# A nanobody against an Xre/MbcA/ParS-like antitoxin domain

The target was a Verrucomicrobiota protein containing an antitoxin Xre/MbcA/ParS-like toxin-binding domain, and the sequence used may be only one domain of it.

Target sequence: MATVTKTKKSITAHPAFGTFRFSHRGARDYASLLQLYRDTFHLPQPMLVRLTGFSPRSVAKWGQGEAPSLKQEKALVEMDRLLDGLARVMEPAQVGRWLKQPNTAFDGSTPLQVVERGEIDRIWRMLYDLESGQPG

The binder was a nanobody (VHH) of 118 residues.

Starting sequence: EVQLVESGGGVVQPGGSLRLSCAASGFTFSDYYMAWYRQAAGIERELIASINEYFLEKYVDSVKGRFTISRDNSENTMYLQMNSLRAEDTGLYYCARSRGRRSSLLYWGQGTLVTVSS

Predicted starting complex, target first:
């Protein structure tokens, strides 16, 4: 007689199946998301590579339907949070130019150089200082 | 004493360009938001562009793409590059020191006149 068989509630969990984390941008997939960054924030692929570690080959693969690795998705989420923060304090179309220009608040470095040196916390501190004029 | 001295105003034809300067003294220039306001006859002074200590720029829609604010902290000077000027850009242009780390008081210069006419 058949015994009670546990319903296989998670044995087929799809490792790439999850909520697309960038629908707030109006993108449907990762390739269109990166194109949106280029068009909205004026962040061409070479700059995205410097900010995140992506390669143009990875972007091409995503355009063909391949999902990013977990490491790539994490880097993209972190970059997206940065872009969201910058858009709260400047026009999105200015982000690319701002990242490339020498800045006395960063001792003459560009903000992009600050990120490349592993000093991105200085930019997060800037955003925190600009937005934390209110308790709570 | 905070001092803000605007210069560079003048008469130009529509489609022309002007560059305004604001020489600042009496405070730590690099610590403050700096801004340009303009006032046409019979209208309240309006903010048109600002730049903060992190070089973040903001513009009102009517000047986006035509005007560029900038600052040179080594010279304590703010600039406004105005391109593709229109008759409605005519007015008195004021340099302003806005908020900073130590004060939120707004200070104004005397203004420089920009006239766009054929």
């Amino acid at each position: 007689m058949a015994t009670v068989t546990k319903t296989k509630k998670s044995i087929t969990a799809h490792p790439a199946f999850g909520t697309f984390r960038f629908s707030h941008r109006g993108a449907r997939d990762y390739a269109s998301l990166l194109q949106l960054y280029r068009d909205t924030f004026h962040l061409p692929q070479p700059m995205l590579v410097r900010l995140t570690g992506f390669s143009p080959r990875s972007v091409a693969k995503w355009g063909q339907g391949e999902a990013p690795s977990l490491k790539q998705e994490k880097a993209l989420v972190e970059m997206d949070r940065l872009l969201d923060g910058l858009a709260r304090v400047m026009e999105p179309a200015q982000v690319g130019r701002w990242l490339k220009q020498p800045n006395t608040a960063f001792d003459g470095s560009t903000p992009l150089q600050v990120v490349e040196r592993g000093e991105i916390d200085r930019i997060w501190r800037m955003l925190y200082d600009l937005e934390s004029g209110q308790p709570g | 004493e905070v001092q803000l001295v605007e210069s560079g105003g003048g008469v130009v034809q529509p489609g022309g360009s002007l560059r305004l300067s604001c020489a600042a003294s009496g405070f730590t220039f690099s610590d403050y938001y700096m801004a340009w306001y303009r006032q046409a006859a019979g209208i309240e002074r309006e903010l048109i562009a600002s730049i903060n200590e992190y070089f973040l720029e903001k513009y009102v829609d009517s000047v986006k793409g035509r005007f560029t604010i900038s600052r040179d902290n080594s010279e304590n000077t703010m600039y406004l590059q105005m391109n593709s000027l229109r008759a409605e850009d005519t007015g008195l242009y004021y340099c302003a020191r806005s908020r900073g780390r130590r004060s939120s008081l707004l200070y104004w210069g005397q203004g420089t006149l920009v006239t766009v006419s054929s």

The site spanned helices and adjoining loops, where the target offered a hydrophobic patch of V89, M90, W98, A105, M126 and L130. Beside it lay the polar Q94, N103 and T104 and the charged E91 and R97. Numbering is sequential along each chain and follows no antibody scheme.

The starting nanobody engaged this surface mainly through CDR2 residues 54 to 57. From its framework, K64 formed a salt bridge with target E91, and N73 made a hydrogen bond to target T104. All structures and binding outcomes described here came from computation, with no experimental measurement behind them.

## Candidate 1: L56I/Y59F

Both swaps lay in CDR2. L56 had rested against target V89, M90, W98 and L130, while Y59 only grazed target Q94. Predicted affinity improved greatly over the starting design, and both swaps were carried forward.

I56 contacted target V89, M90 and M126, F59 had no lasting partner, and binder K64 lost its packing against target E91. Isoleucine branches closer to the backbone than leucine and may have fitted the patch better, although neither swap was tested alone.

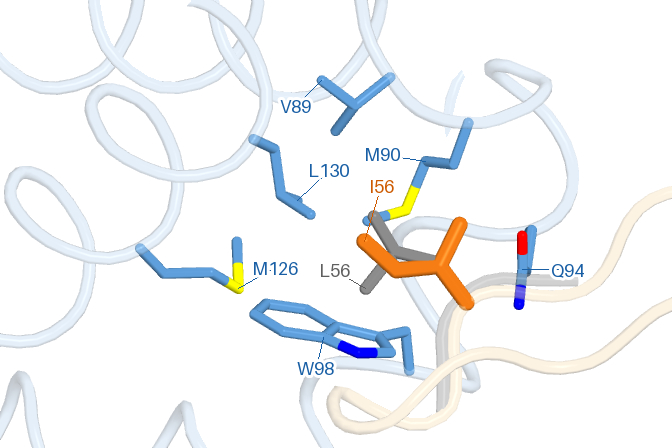
L56I, with the old side chain in gray, the new one in orange, and target residues including V89, M90, W98 and M126 in blue. In every panel, a dashed line is a polar contact in that particular model; the text counts only contacts that most of the models share.

## Candidate 2: F59Y/S103G

This candidate restored tyrosine at CDR2 position 59 and replaced S103 in CDR3 with glycine. Neither outgoing residue had steady contact with the target. For this variant, computed affinity held about steady, and neither swap was kept.

The new residues also found no regular partner, though binder R101 came to lie against target G133. That position 59 could revert so quietly suggested that L56I had supplied the earlier gain.

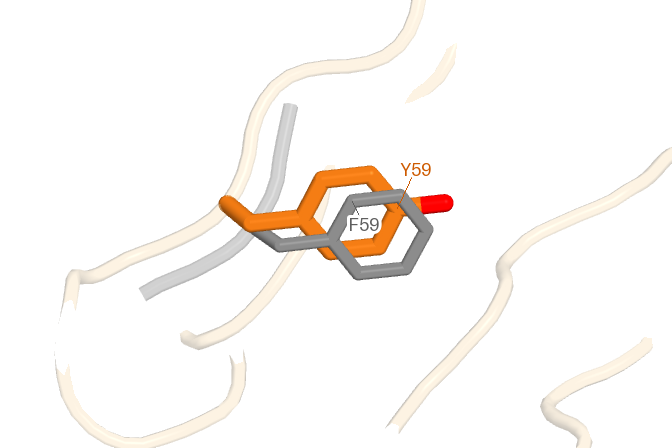
F59Y, with no target residue near enough to be drawn.

## Candidate 3: F55D/R99K

In CDR2, F55 had leaned on target N103 and made a backbone hydrogen bond to target Q94. R99 in CDR3 had no stable contact. The predicted outcome of F55D/R99K, set against the best design so far, was a wash, and the pair was left behind.

D55 still met target N103, and K99 stayed unengaged. The bond to Q94 disappeared, as did the one between binder N73 and target T104. The aromatic ring at position 55 therefore seemed to contribute little.

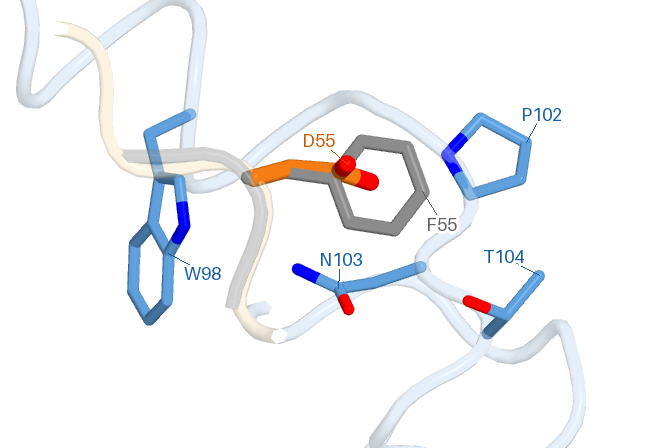
F55D beside target W98, P102, N103 and T104.

## Candidate 4: E57P/L105F

E57 in CDR2 had packed against target Q94 and formed a salt bridge with target R97, whereas L105 in CDR3 had no consistent partner. Replacing them with proline and phenylalanine worsened modelled binding, and the swaps were dropped.

Neither new residue held a contact with the target. The lost charge pair was the likeliest cause, though proline also restricts the backbone and may have disturbed the loop.

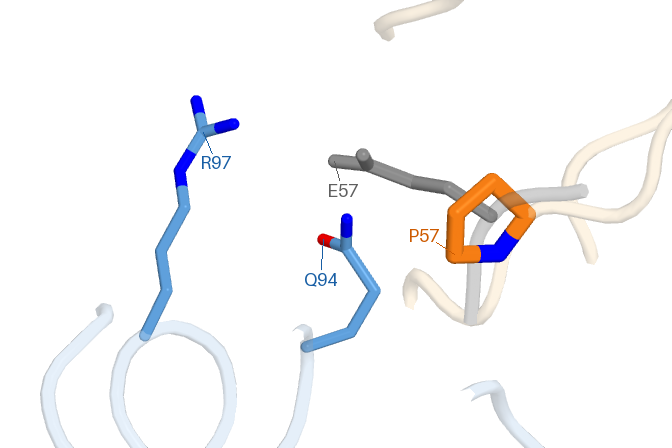
E57P near target Q94 and R97.

## Candidate 5: I56N/E57H

Two CDR2 neighbours changed together. I56 had touched target V89, M90 and M126, and E57 had engaged target Q94 and R97. Under I56N/E57H, the interface was predicted to become far weaker, and the pair was discarded.

No reliable binding pose emerged, so the new contacts were unknown. A polar amide would plausibly suit the hydrophobic patch poorly, and histidine could not offer R97 a negative charge.

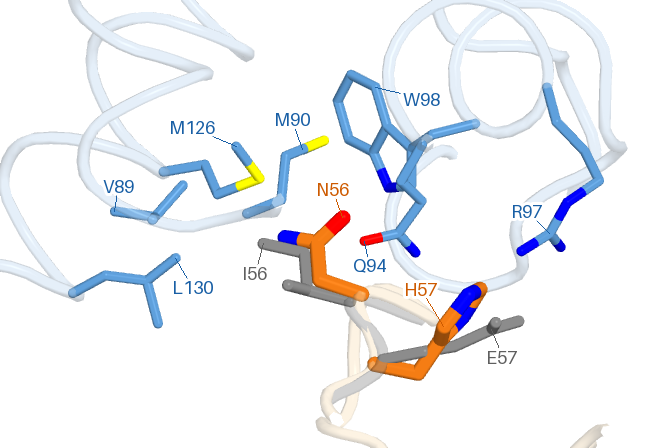
I56N/E57H laid onto the earlier design's pose, with target V89, M90, Q94, R97 and M126.

## Candidate 6: Y54H/F55D

Y54 in CDR2 had made backbone hydrogen bonds to target W98 and N103 while nestling against A105, M126 and L130. Its neighbour F55 had contacted target Q94 and N103. When the binder carried Y54H/F55D, its expected affinity fell steeply, and neither swap was retained.

The complex could not be modelled with confidence. Since F55D had been tolerated in candidate 3, suspicion fell on Y54H, whose smaller, more polar ring probably covered the hydrophobic surface less well.

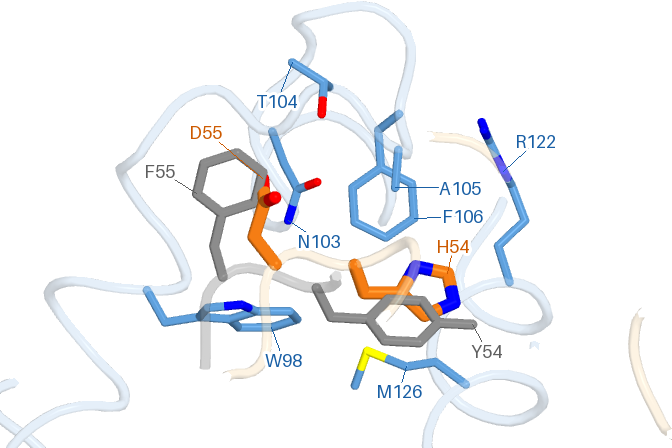
Y54H/F55D among target W98, N103, A105, F106 and M126.

## Candidate 7: Y54V/F55V

Valine replaced both CDR2 aromatics, removing the ring of Y54 from target A105, M126 and L130 and that of F55 from target N103. Predicted affinity was greatly diminished relative to the best design so far, which stayed in place.

The binder's placement was uncertain. Valine is hydrophobic but short, and at position 54 it may have been unable to span the surface that tyrosine covered.

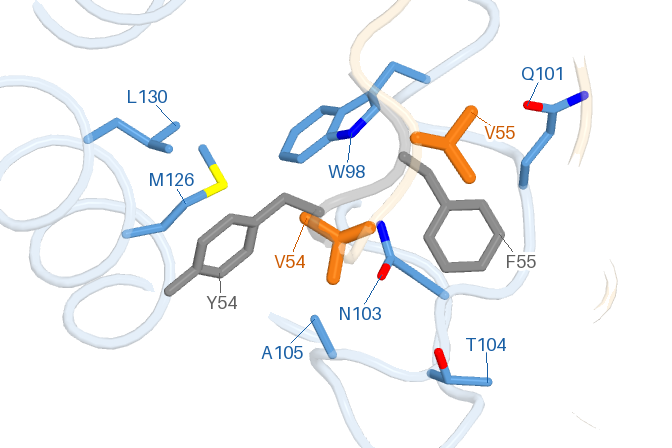
Y54V/F55V superimposed on the earlier pose, near target W98, N103, A105, M126 and L130.

## Candidate 8: Y54I/E57N

Isoleucine took the place of Y54 on the target's hydrophobic patch, and asparagine replaced E57, the partner of target R97. For this variant, computed affinity declined sharply, and it was set aside.

There was no trustworthy pose to inspect. A branched aliphatic chain may be a poor substitute for a flat ring, but the simultaneous loss of the acid made the causes inseparable.

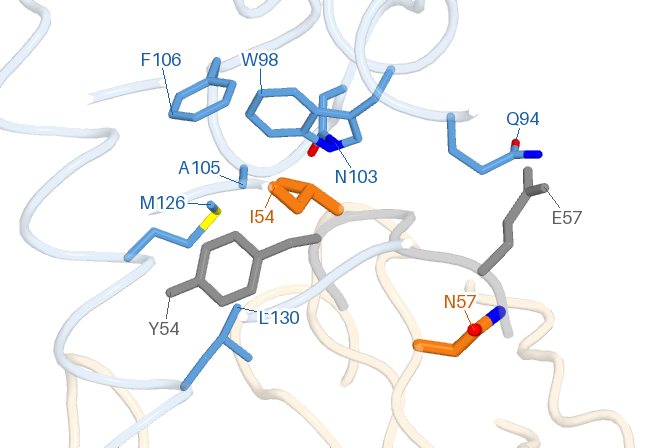
Y54I/E57N with target Q94, W98, N103, A105, M126 and L130.

## Candidate 9: Y54F/E57Y

Y54, which lay against target A105, M126 and L130, lost only its hydroxyl. E57, beside target Q94 and R97, became tyrosine. Compared with the best design so far, the predicted outcome was a large loss, and the swaps went no further.

No dependable arrangement of the complex was found. The hydroxyl may have mattered, or a bulky neutral ring at position 57 may have done most of the damage.

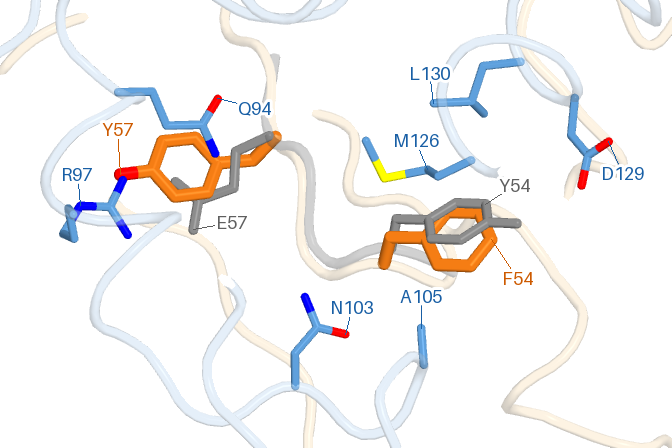
Y54F/E57Y placed on the earlier pose, with target Q94, R97, A105, M126 and L130.

## Candidate 10: E53I/Y54R

E53 in CDR2 had only brushed target N103 and A105, next to the much more extensive contacts of Y54. Together, E53I and Y54R made modelled binding far worse and were rejected.

The pose was unresolved. Arginine would have brought a charge to a largely nonpolar surface, where shedding water is costly. That was a plausible explanation, though a contribution from E53I could not be excluded.

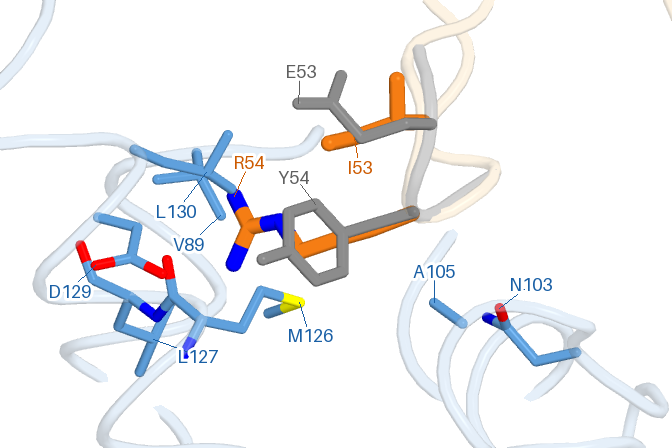
E53I/Y54R overlaid on the earlier pose, beside target N103, A105, M126 and L130.

## Candidate 11: Y54T/I56V

Both swaps shortened CDR2 side chains on the hydrophobic patch, where Y54 had reached target A105, M126 and L130, and I56 had reached V89, M90 and M126. With these changes, the computed interface became much weaker, so neither was adopted.

The nanobody could not be positioned reliably. The smaller residues probably left too much of the patch unfilled, with threonine the more drastic departure.

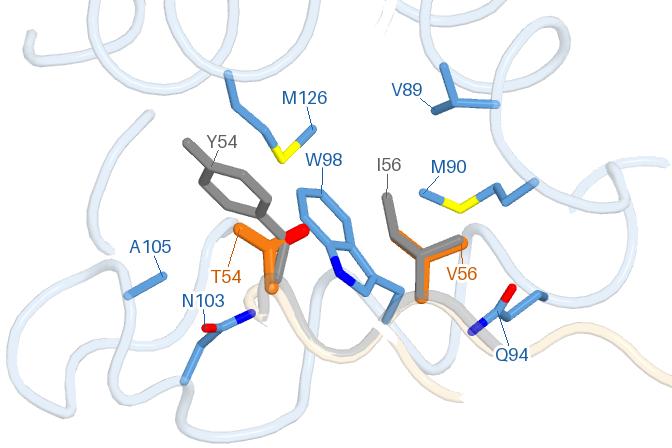
Y54T/I56V laid onto the earlier pose, with target V89, M90, W98, A105 and M126.

## Candidate 12: Y33S/S103G

Y33 in CDR1 had made only glancing contact with target L130, and S103 in CDR3 had no steady partner. Once the binder carried Y33S/S103G, its predicted affinity rose, and this became the best design so far.

Neither S33 nor G103 kept a contact with the target, so their contacts did not explain the gain. S103G had appeared in candidate 2 without evident benefit, which pointed tentatively to Y33S or to the combination.

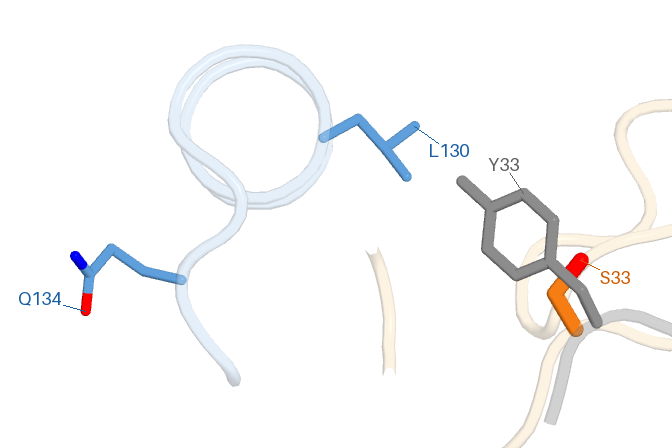
Y33S near target L130 and Q134.

## Candidate 13: E57T/R101K

In the updated design, E57 had a backbone hydrogen bond to target Q94 and its salt bridge with R97. R101 in CDR3 formed a salt bridge with target D129 and rested on P135. With E57T/R101K, expected affinity diminished against the best design so far, and the pair was not kept.

T57 preserved the backbone bond and added a hydrogen bond to Q94, but lost the salt bridge. K101 had no persistent contact despite its positive charge, perhaps because lysine lacks arginine's broad, flat guanidinium group. Either missing charge pair could have caused the decline.

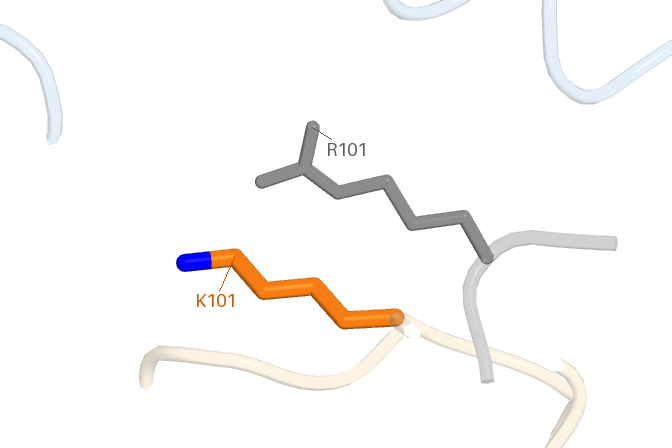
R101K, with the old binder laid onto the new pose and no target residue close enough to be drawn.

## Candidate 14: Y54D/R102G

Aspartate replaced Y54 against target A105, M126 and L130, and glycine replaced R102, a CDR3 residue without regular target contact. For this variant, predicted affinity dropped heavily, and both swaps were abandoned.

No convincing pose was obtained. Y54D was the likelier cause, since it put a short, charged side chain where an aromatic ring had packed.

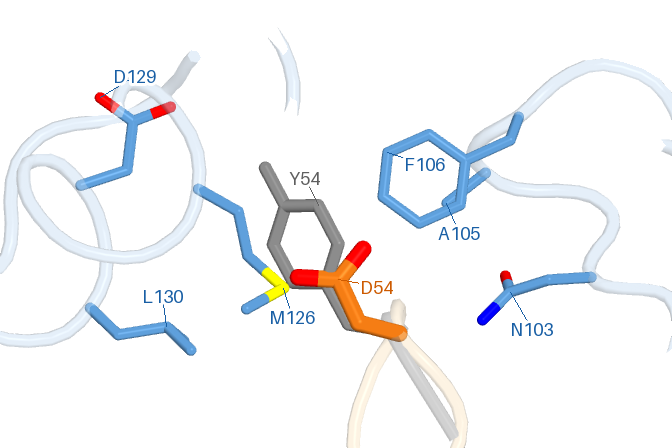
Y54D superimposed on the earlier pose, with target N103, A105, M126, D129 and L130.

## Candidate 15: E57A/R101N

These swaps neutralized both E57, which had engaged target Q94 and R97, and R101, which had engaged target D129 and P135. The computed outcome relative to the best design so far was a large loss, and the original residues stayed.

A57 merely skimmed target Q94, while N101 settled against target G133. Both salt bridges were gone, as in candidate 13. The steeper fall here may have reflected the further loss of hydrogen bonding to Q94.

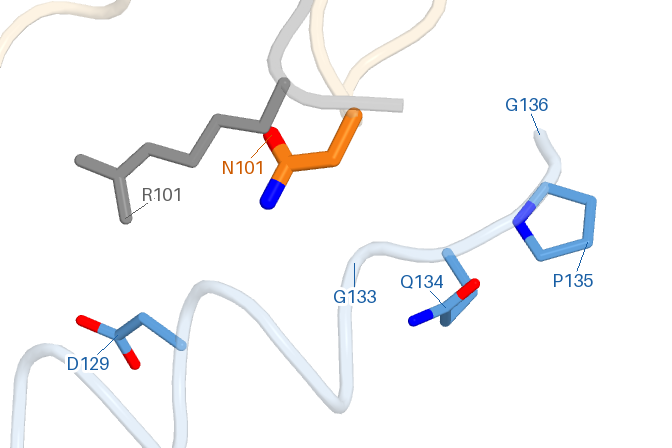
R101N beside target D129, G133, Q134, P135 and G136.

## Candidate 16: N52F/E57H

In CDR2, N52 had lightly touched target L130, and E57 had held target Q94 and R97. The combination N52F/E57H severely worsened predicted binding and was not taken up.

The pose was too uncertain to assign contacts. Histidine again removed the acid facing R97, and phenylalanine may also have crowded the loop.

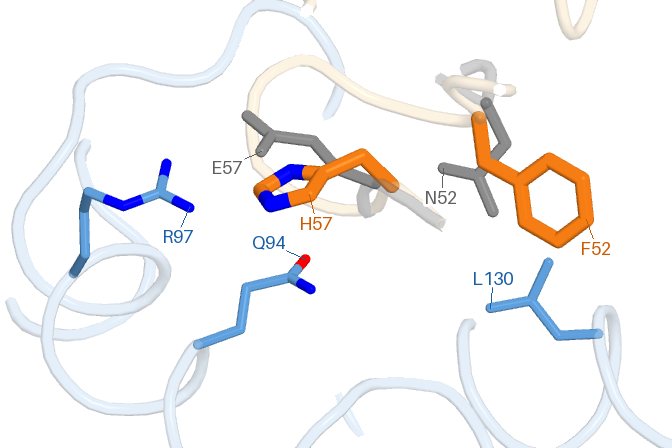
N52F/E57H placed on the earlier pose, with target Q94, R97 and L130.

## The final design and what the target favored

The best design overall was candidate 12, which carried Y33S/L56I/Y59F/S103G. It was predicted to bind far better than the starting nanobody, and its interface was modelled with moderate confidence.

Final sequence: EVQLVESGGGVVQPGGSLRLSCAASGFTFSDYSMAWYRQAAGIERELIASINEYFIEKFVDSVKGRFTISRDNSENTMYLQMNSLRAEDTGLYYCARSRGRRGSLLYWGQGTLVTVSS

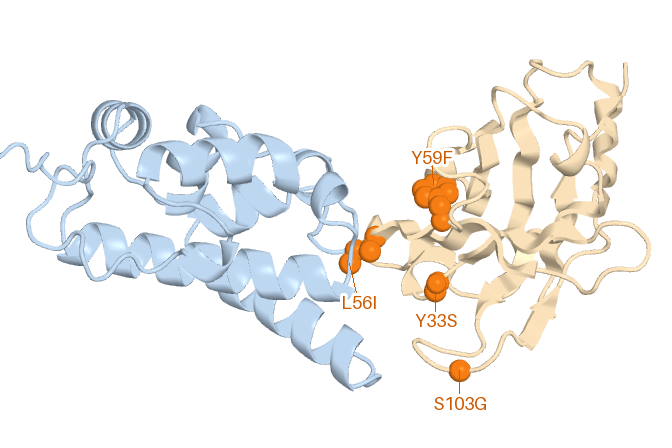
The whole final complex, with the target in pale blue, the binder in pale orange, and side chains that differ from the start as orange spheres.

The predictions favored a hydrophobic centre in CDR2. Tyrosine at binder position 54 covered target A105, M126 and L130, with backbone hydrogen bonds to W98 and N103. Isoleucine at position 56 lay against target V89, M90, W98 and M126. Every candidate that replaced Y54 fared far worse, even with phenylalanine, although each carried a second swap.

Around that centre, the predictions favored complementary charges: glutamate at binder position 57 for target R97, and arginine at 101 for target D129, though R101 was only ever changed together with E57. Binder K64 and N73 contacted target E91 and T104 but were never varied. Binder positions 55, 59 and 99 appeared tolerant, and small residues at 33 and 103 were favored together without steady contacts of their own. The changes to avoid, on this computed evidence, were replacing Y54, putting a smaller or polar residue at 56, and giving up the salt bridges at 57 and 101.